# Reading a minibinder's interface with a sensor histidine kinase

The target is a sensor histidine kinase from Flavobacterium, and the sequence used may cover just one domain of it.

Target sequence: NSRKIAHGLLPPVLDKFGLHAGVEELCLEFNSSKLMSVNYENHVSFDILDNDRHLHVFRILQELMNNSLRHGKATVISILFENDKDGKICYYSDNGIGFDLTKYKNQKGLGMKNIESRVAFLKGTIAMNSSINNGISVVFNF

Starting design: KLERYFNFVKGTIDFKSKEQQEEYFQEFLKFMKKKGVTEDSSSSTIYENAEEFAEYAKKKLAKQ

Modelled complex:
């Protein structure tokens, strides 16, 4: 029952074992590259019956992490799942090169439209902060 | 619970040693106490103050 991993992770792992296991494998893949360190903590219980929604969270993280590696030259990624009074929150940050938010509106890059669409599907909101040489900080609820 | 947020923000801070990191963790706890942030505070409240501490810490370390 070995599963072949393509582009980082296989959707069946998430389907069978839930979002936490899927994100752990994603983090291990990035850690094994030796190009960066991923710090991941999860304090949310993810019901496997909600995997349709959880796939969107997984894809958001996958895209953010690829952006951190490919475009941000980050060496550290931090991810925290937490509960809030009305839902679940993901905190994401990297220590990469960042970008100037005041000029950002003309730079919706390859994956940002997809991230925004997935957050909208989850009926959540997303906020991003960045400045040059200060990495990025992303917060979204779901 | 507060430690989770220190662990989250420390990735953006260039500590020179484990001793310095532990020293700043103790400073983090004092900072949060001064802000009135407790284990019962909301996730967003803890997060916002943890980010504020991280900015303070980066500036302090840059001057050393």
């Amino acid at each position: 029952n070995s599963r072949k991993i393509a582009h980082g992770l296989l959707p069946p792992v998430l389907d069978k074992f839930g979002l936490h296991a899927g994100v752990e494998e994603l983090c291990l893949e990035f850690n094994s590259s030796k190009l960066m360190s991923v710090n991941y903590e999860n304090h949310v219980s993810f019901d496997i019956l909600d995997n349709d929604r959880h796939l969107h969270v997984f894809r958001i993280l996958q895209e953010l992490m690829n952006n951190s590696l490919r475009h941000g030259k980050a060496t550290v990624i931090s991810i925290l799942f937490e509960n809030d009074k009305d839902g679940k929150i993901c905190y994401y940050s990297d220590n990469g090169i960042g970008f100037d938010l005041t000029k950002y509106k003309n730079q919706k890059g390859l994956g940002m439209k997809n991230i925004e669409s997935r957050v909208a599907f989850l009926k959540g909101t997303i906020a991003m902060n960045s400045s040059i040489n200060n990495g990025i900080s992303v917060v979204f609820n779901f | 619970k507060l430690e989770r947020y220190f662990n989250f923000v420390k990735g953006t801070i260039d500590f020179k040693s484990k001793e310095q990191q532990e020293e700043y963790f103790q400073e983090f706890l004092k900072f949060m106490k001064k802000k009135g942030v407790t284990e019962d505070s909301s996730s967003s409240t803890i997060y916002e103050n943890a980010e504020e501490f991280a900015e303070y810490a980066k500036k302090k370390l840059a001057k050393q």

The binder, a 64-residue helical protein, rests its first and third helices against the target's β-strands. From helix 1, F8 lies among target S78, I79, L80, Y91, Y92 and S93, with a backbone hydrogen bond to S78. Binder Y5 packs against target L80 and Y91 and hydrogen-bonds to E82. Binder R4 pairs with target E82 and H43, and binder N7 hydrogen-bonds to target E41. From helix 3, S43 meets target D84 and Y91, while Y47 lies against target Y91 and V139 and hydrogen-bonds to S137.

All structures and effects here are computed, not measured, with each effect coming from a comparison of predicted interfaces. Every candidate is built on, and judged against, the working design, meaning the best one up to that point.

## 1. F8Y

The predicted effect of F8Y is strongly negative. Tyrosine adds a hydroxyl to the ring, which hydrogen-bonds to target S93 and the backbone of Y92 and S93. However, the ring stops packing against S93, and binder S43 trades its side-chain bond to target Y91 for one to the backbone of N83. Fitting the hydroxyl may disturb the seating here. F8 stays.

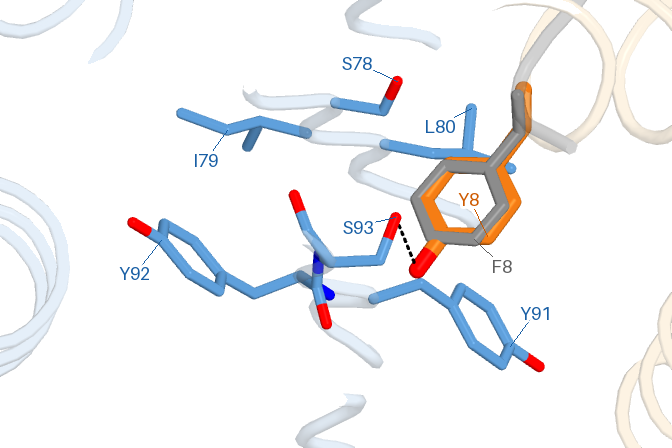
F8Y beside target S78, L80, Y91, Y92 and S93, with the old side chain gray, the new one orange and target residues blue. The close-ups each come from a single predicted structure, whose polar contacts are dashed; the text counts only contacts that most of the models share.

## 2. T12L

T12L is predicted to boost binding. On helix 1, threonine only grazes target S93, D94 and N95, whereas leucine packs against all of them and reaches V76. Its longer nonpolar side chain probably fills space that threonine leaves open, outweighing the loss of the bond from binder Y47 to target S137. L12 joins the working design.

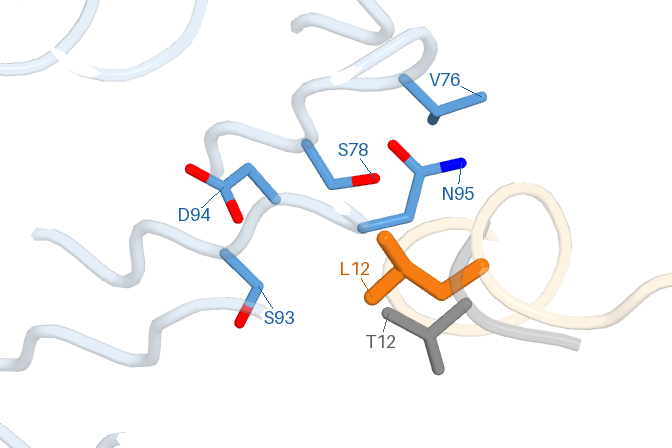
T12L with target V76, S93, D94 and N95.

## 3. S44K

With S44K, the modelled interaction gets stronger. This helix 3 serine has only a glancing contact with target Y91. Lysine lays its long side chain against target I89, and its backbone now hydrogen-bonds to Y91. Either contact could help seat the helix, and this comparison cannot separate them. K44 is carried forward.

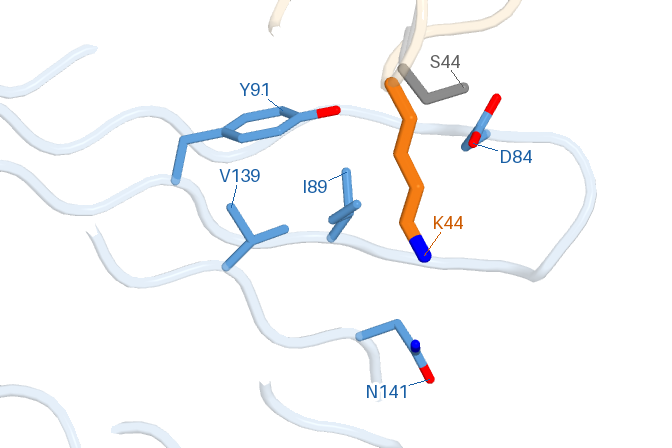
S44K near target D84, I89 and Y91.

## 4. F8H

F8H ranks far worse. Histidine's smaller, more polar ring hydrogen-bonds to target S78 and S93 but gives up packing against Y92 and S93. Binder Y47 also gains bonds to target S93 and S137. The extra polar contacts apparently cannot make up for a less well filled site, and phenylalanine is retained.

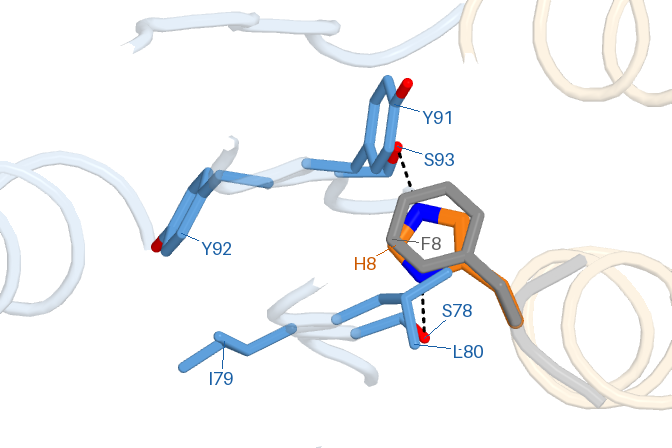
F8H among target S78, I79, L80, Y91 and S93.

## 5. R4K

R4K is predicted to be very harmful. Arginine forms a salt bridge with target E82 while both packing against and hydrogen-bonding to H43. With lysine, the binder has no reliable predicted placement, so there are no new contacts to inspect. Since the positive charge is preserved, arginine's reach and flat guanidinium group probably matter too. R4 remains.

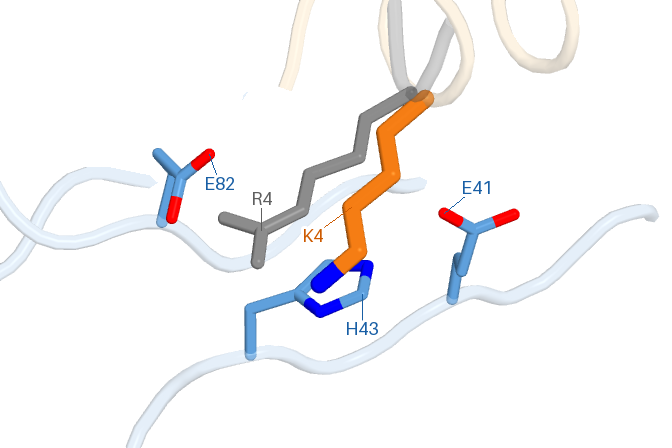
R4K laid onto the earlier design's pose, with target E41, H43 and E82.

## 6. L12V

L12V is predicted to diminish binding sharply. Leucine spans target V76, S93, D94 and N95, and with valine the binding arrangement becomes uncertain. Valine is shorter and branches next to the backbone, as threonine does, so reach may count for more than hydrophobicity alone. That does not explain why the starting threonine allowed a defined pose. Leucine stays.

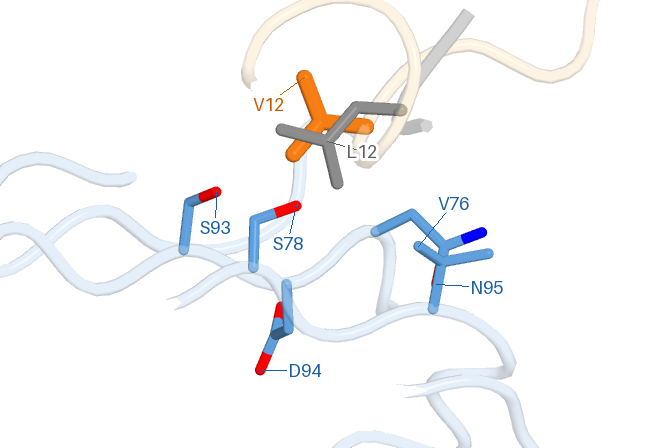
L12V with target V76, S93, D94 and N95.

## 7. R4N/F8Y/E51K

The combination R4N/F8Y/E51K has a strongly negative predicted effect, and no dependable complex emerges. Asparagine lacks the charge and length that R4 offers target E82 and H43, and tyrosine alters the ring beside target Y92 and S93. E51K reverses a charge on helix 3 that only skims target S93 and S137. The damage cannot be assigned to any one replacement, and none is kept.

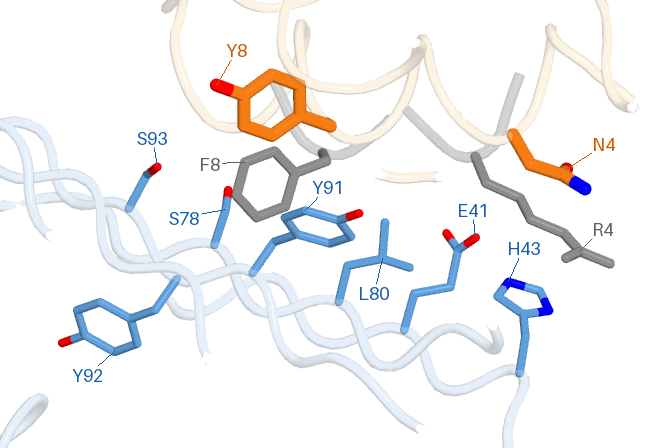
R4N and F8Y laid onto the earlier design's pose, with target H43, S78, L80, Y91 and S93.

## 8. F8L

F8L ranks worse. Leucine still packs against target S78, L80 and Y91 and adds a backbone bond to S93, but loses the ring's packing against I79, Y92 and S93. Binder L12 also slips off target V76, and binder K44 loses its bond to target Y91. The milder penalty compared with histidine suggests that nonpolar character helps, though a broad ring covers the site better. F8 is kept.

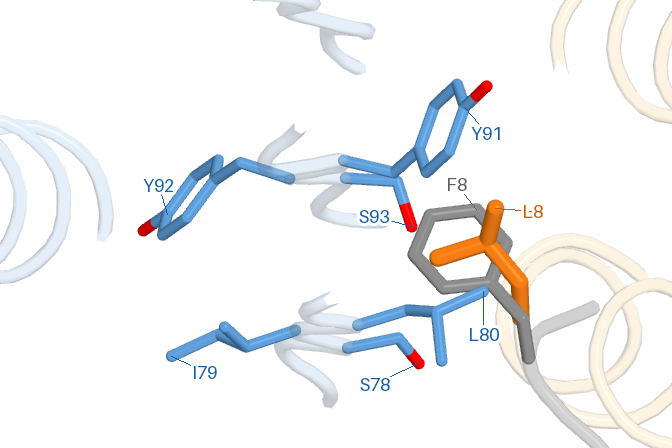
F8L among target S78, I79, L80, Y91 and S93.

## 9. F8L/S43D/Y47K

F8L/S43D/Y47K is predicted to be severely harmful, leaving the binder without a trustworthy position. Besides shrinking residue 8, it puts a negative charge where S43 touches target D84, inviting repulsion. It also removes the aromatic ring that Y47 rests on target Y91 and V139. F8L alone costs less, so the helix 3 replacements probably add to the loss, in unknown shares. The working design is unchanged.

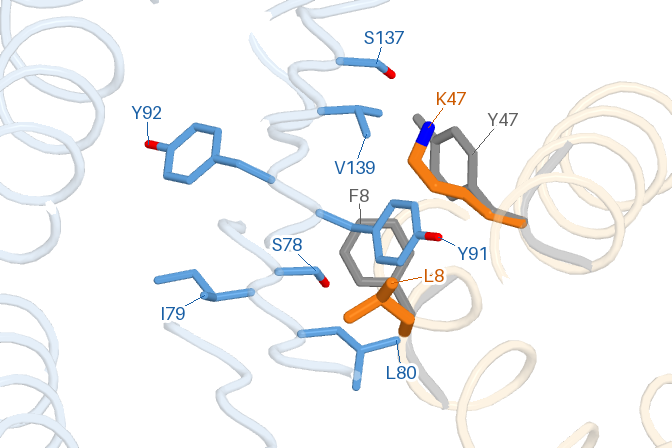
F8L and Y47K laid onto the earlier design's pose, with target S78, L80, Y91, S137 and V139.

## 10. F8Y

F8Y, now alongside L12 and K44, makes the modelled interaction much weaker. The hydroxyl again bonds to target S93 and the nearby backbone, while packing against Y92 and S93 disappears. Elsewhere, binder Y5 loses its bond to target E82, and binder L12 and K44 come off target N95 and I89, respectively. Such scattered losses suggest a small change in how the whole binder sits. Phenylalanine remains.

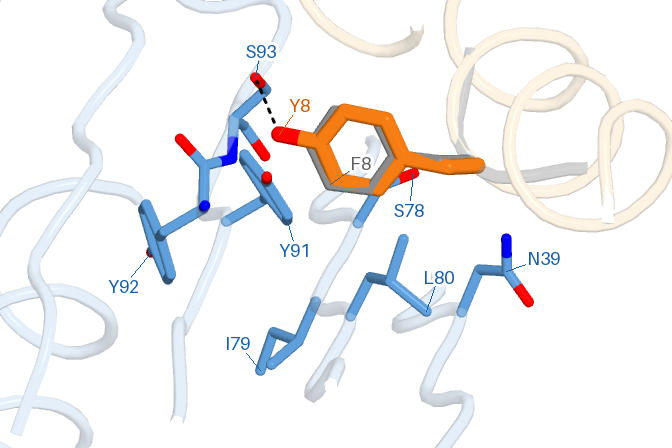
F8Y with target S78, I79, L80, Y91, Y92 and S93.

## 11. K44R

K44R is predicted to be harmless, with no clear gain. Arginine reproduces lysine's packing against target I89 and the backbone bond to Y91. Both side chains are long and positive, and this position appears indifferent to the shape of the charged tip. The working design keeps K44.

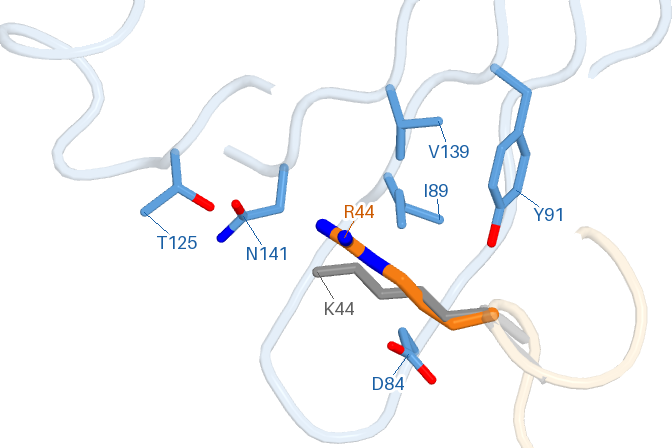
K44R near target D84, I89 and Y91.

## 12. R4H

R4H ranks far worse. Histidine still packs against target H43 but no longer hydrogen-bonds to it, and the salt bridge with E82 becomes an ordinary hydrogen bond. Neighbors rearrange too: binder Y5 switches its bond from target E82 to Y91, and binder S43 loses its side-chain bond to Y91. A short, mostly neutral ring seems unable to hold this polar network together. Arginine stays.

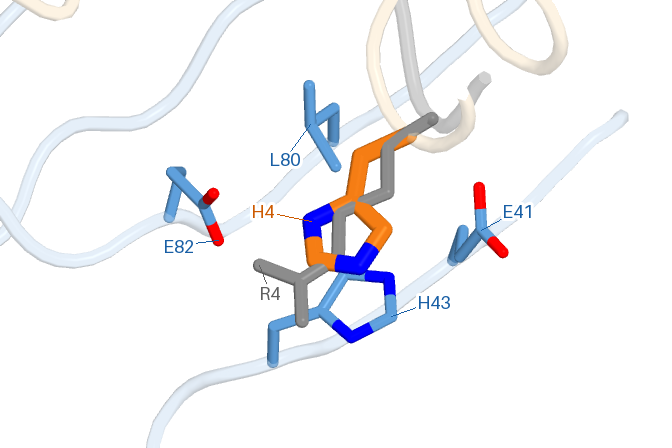
R4H with target E41, H43, L80 and E82.

## 13. K1R

The predicted effect of K1R is strongly negative. At the binder's N-terminus, either side chain merely brushes target E82, yet the pose shifts. Binder F8 leaves target S78 and moves its backbone bond to S93, binder Y5 loses its bond to target E82, and binder R4 picks up target L80. The shift may account for the penalty, but the contacts at position 1 do not explain the shift. K1 is retained.

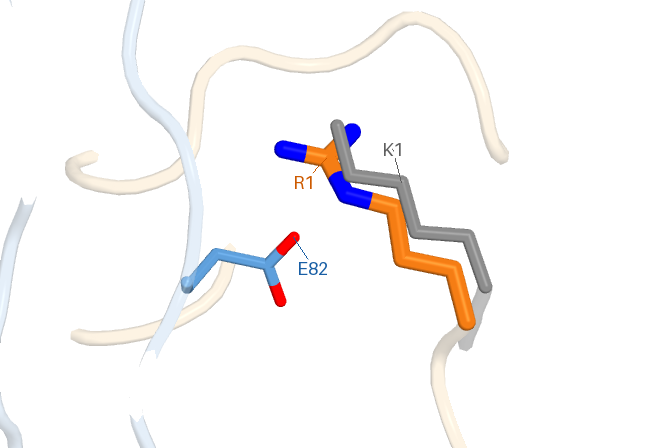
K1R near target E82.

## 14. G11E

G11E is predicted to diminish binding greatly. The glycine on helix 1 lies just within reach of target N39 and V76, and with glutamate there is no convincing pose. Glycine's lack of a side chain may let the helix approach the strands, so a bulky, charged group could crowd the gap. Size and charge are not separated here. G11 stays.

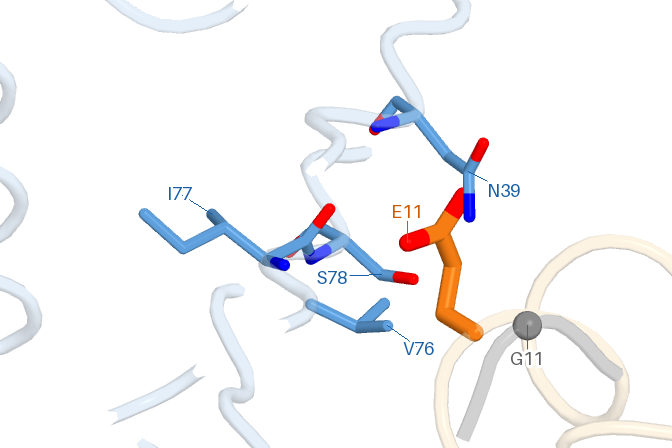
G11E laid onto the earlier design's pose, with target N39, V76 and S78.

## 15. R4Q

With R4Q, the modelled interaction gets far weaker, and the binder's placement is unresolved. Glutamine can hydrogen-bond, but it is shorter than arginine and cannot form a salt bridge with target E82. Taken with lysine and histidine, this suggests that engaging target E82 and H43 together takes arginine's combination of charge, length and shape. R4 is kept.

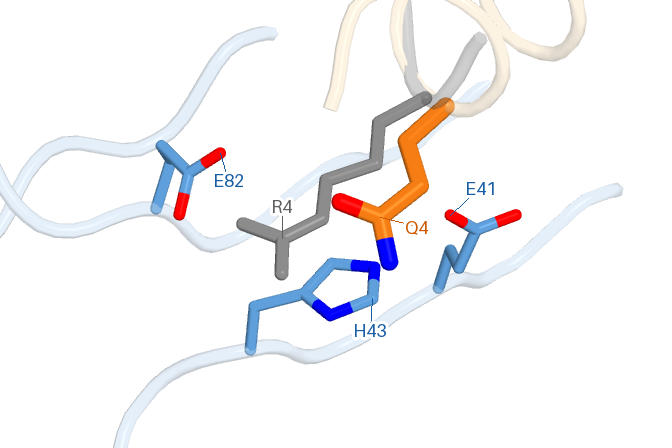
R4Q laid onto the earlier design's pose, with target E41, H43 and E82.

## 16. A54K

A54K is predicted to be helpful. Alanine at this helix 3 position has no consistent contact with the target, and lysine only just reaches target S137. So light a touch does not explain the gain, although a flexible, polar side chain is a reasonable fit for an interface rim. K54 enters the working design.

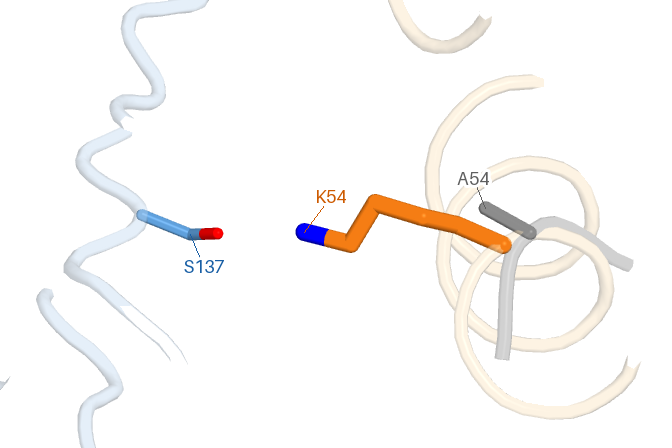
A54K near target S137.

## 17. F8Y

F8Y, with K54 now present, ranks about the same as the working design. The hydroxyl bonds to target S93 and the backbone of Y92 and S93 as before, but this time the ring keeps all of phenylalanine's packing and no contacts are lost elsewhere. Tyrosine thus seems tolerable when the seating is preserved, though its extra bonds bring no clear benefit. The contacts do not show why it fits in this background. F8 stays.

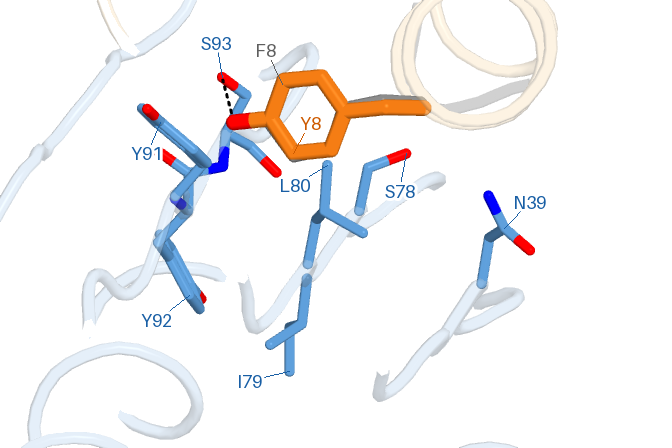
F8Y among target S78, I79, L80, Y91, Y92 and S93.

## 18. K44T

K44T leaves predicted binding essentially unchanged. Threonine gives up the packing against target I89, along with the positive charge, but keeps the backbone bond to Y91. Lysine, arginine and threonine all have that bond and the original serine lacks it, so it may matter more than side-chain length or charge. K44 remains in place.

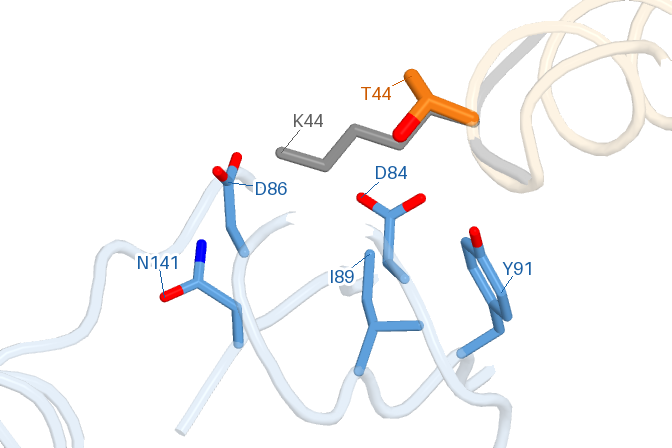
K44T near target D84, I89 and Y91.

## 19. D14G/K34S/E51M

D14G/K34S/E51M has a positive predicted effect. Binder positions 14, in a loop, and 34, on helix 2, make no lasting target contact before or after. Binder E51, which by now hydrogen-bonds to target S93 and S137, becomes a methionine that only skims them, and binder N7 gains a backbone bond to target N39. Removing a charge from the rim or loosening the loop might help, but no replacement can be credited individually. All three are carried forward.

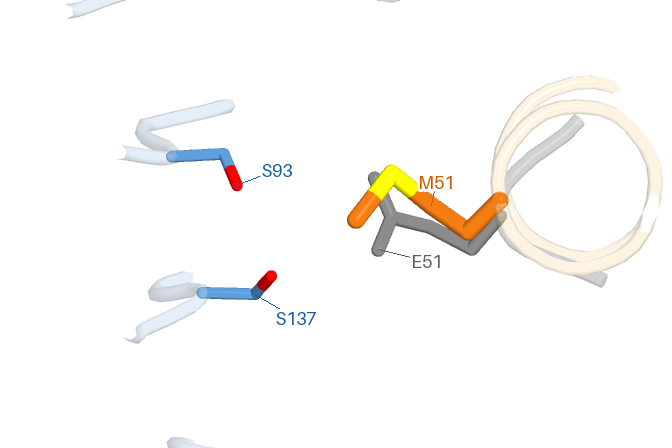
E51M with target S93 and S137.

## The resulting design

The best design overall carries T12L/D14G/K34S/S44K/E51M/A54K. It ranks far better than the starting design, and its interface is predicted with confidence.

Final sequence: KLERYFNFVKGLIGFKSKEQQEEYFQEFLKFMKSKGVTEDSSSKTIYENAMEFKEYAKKKLAKQ

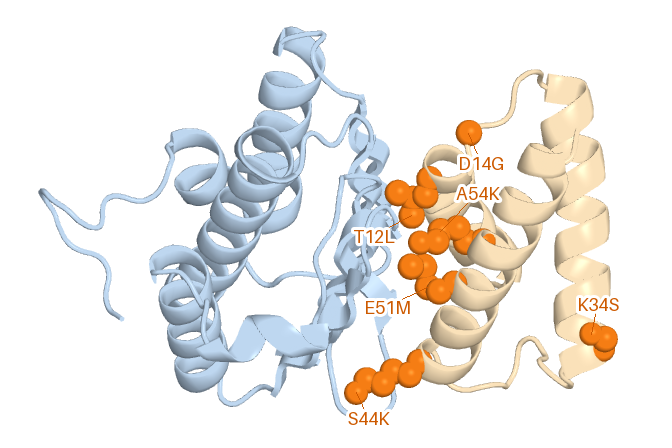
The whole final complex, with the target pale blue, the binder pale orange and side chains that differ from the start as orange spheres.

## What this target wants from a binder

The predictions favor an interface carried largely by helix 1. Binder position 8 calls for a broad nonpolar ring over target S78, I79, L80, Y91, Y92 and S93, with phenylalanine the most dependable choice. Position 4 calls for arginine to engage target E82 and H43, and position 12 for leucine's reach across target V76 and S93 to N95. Binder Y5 and N7 supply supporting contacts, though neither is varied here.

On helix 3, the favored design surrounds target Y91 with binder S43, K44 and Y47. Position 44 accepts lysine, arginine or threonine, each with a backbone bond to that tyrosine. Lysine is preferred to alanine at 54, while the evidence for M51, G14 and S34 applies only to the group, as does the evidence against changing S43 and Y47.

The predictions argue against lysine, histidine or glutamine at binder position 4, histidine or leucine at 8, short β-branched residues at 12, glutamate at 11 and arginine at 1. Tyrosine at 8 is neutral at best. Across these strands, they favor preserving close packing and the arginine's network over adding hydrogen bonds at their expense.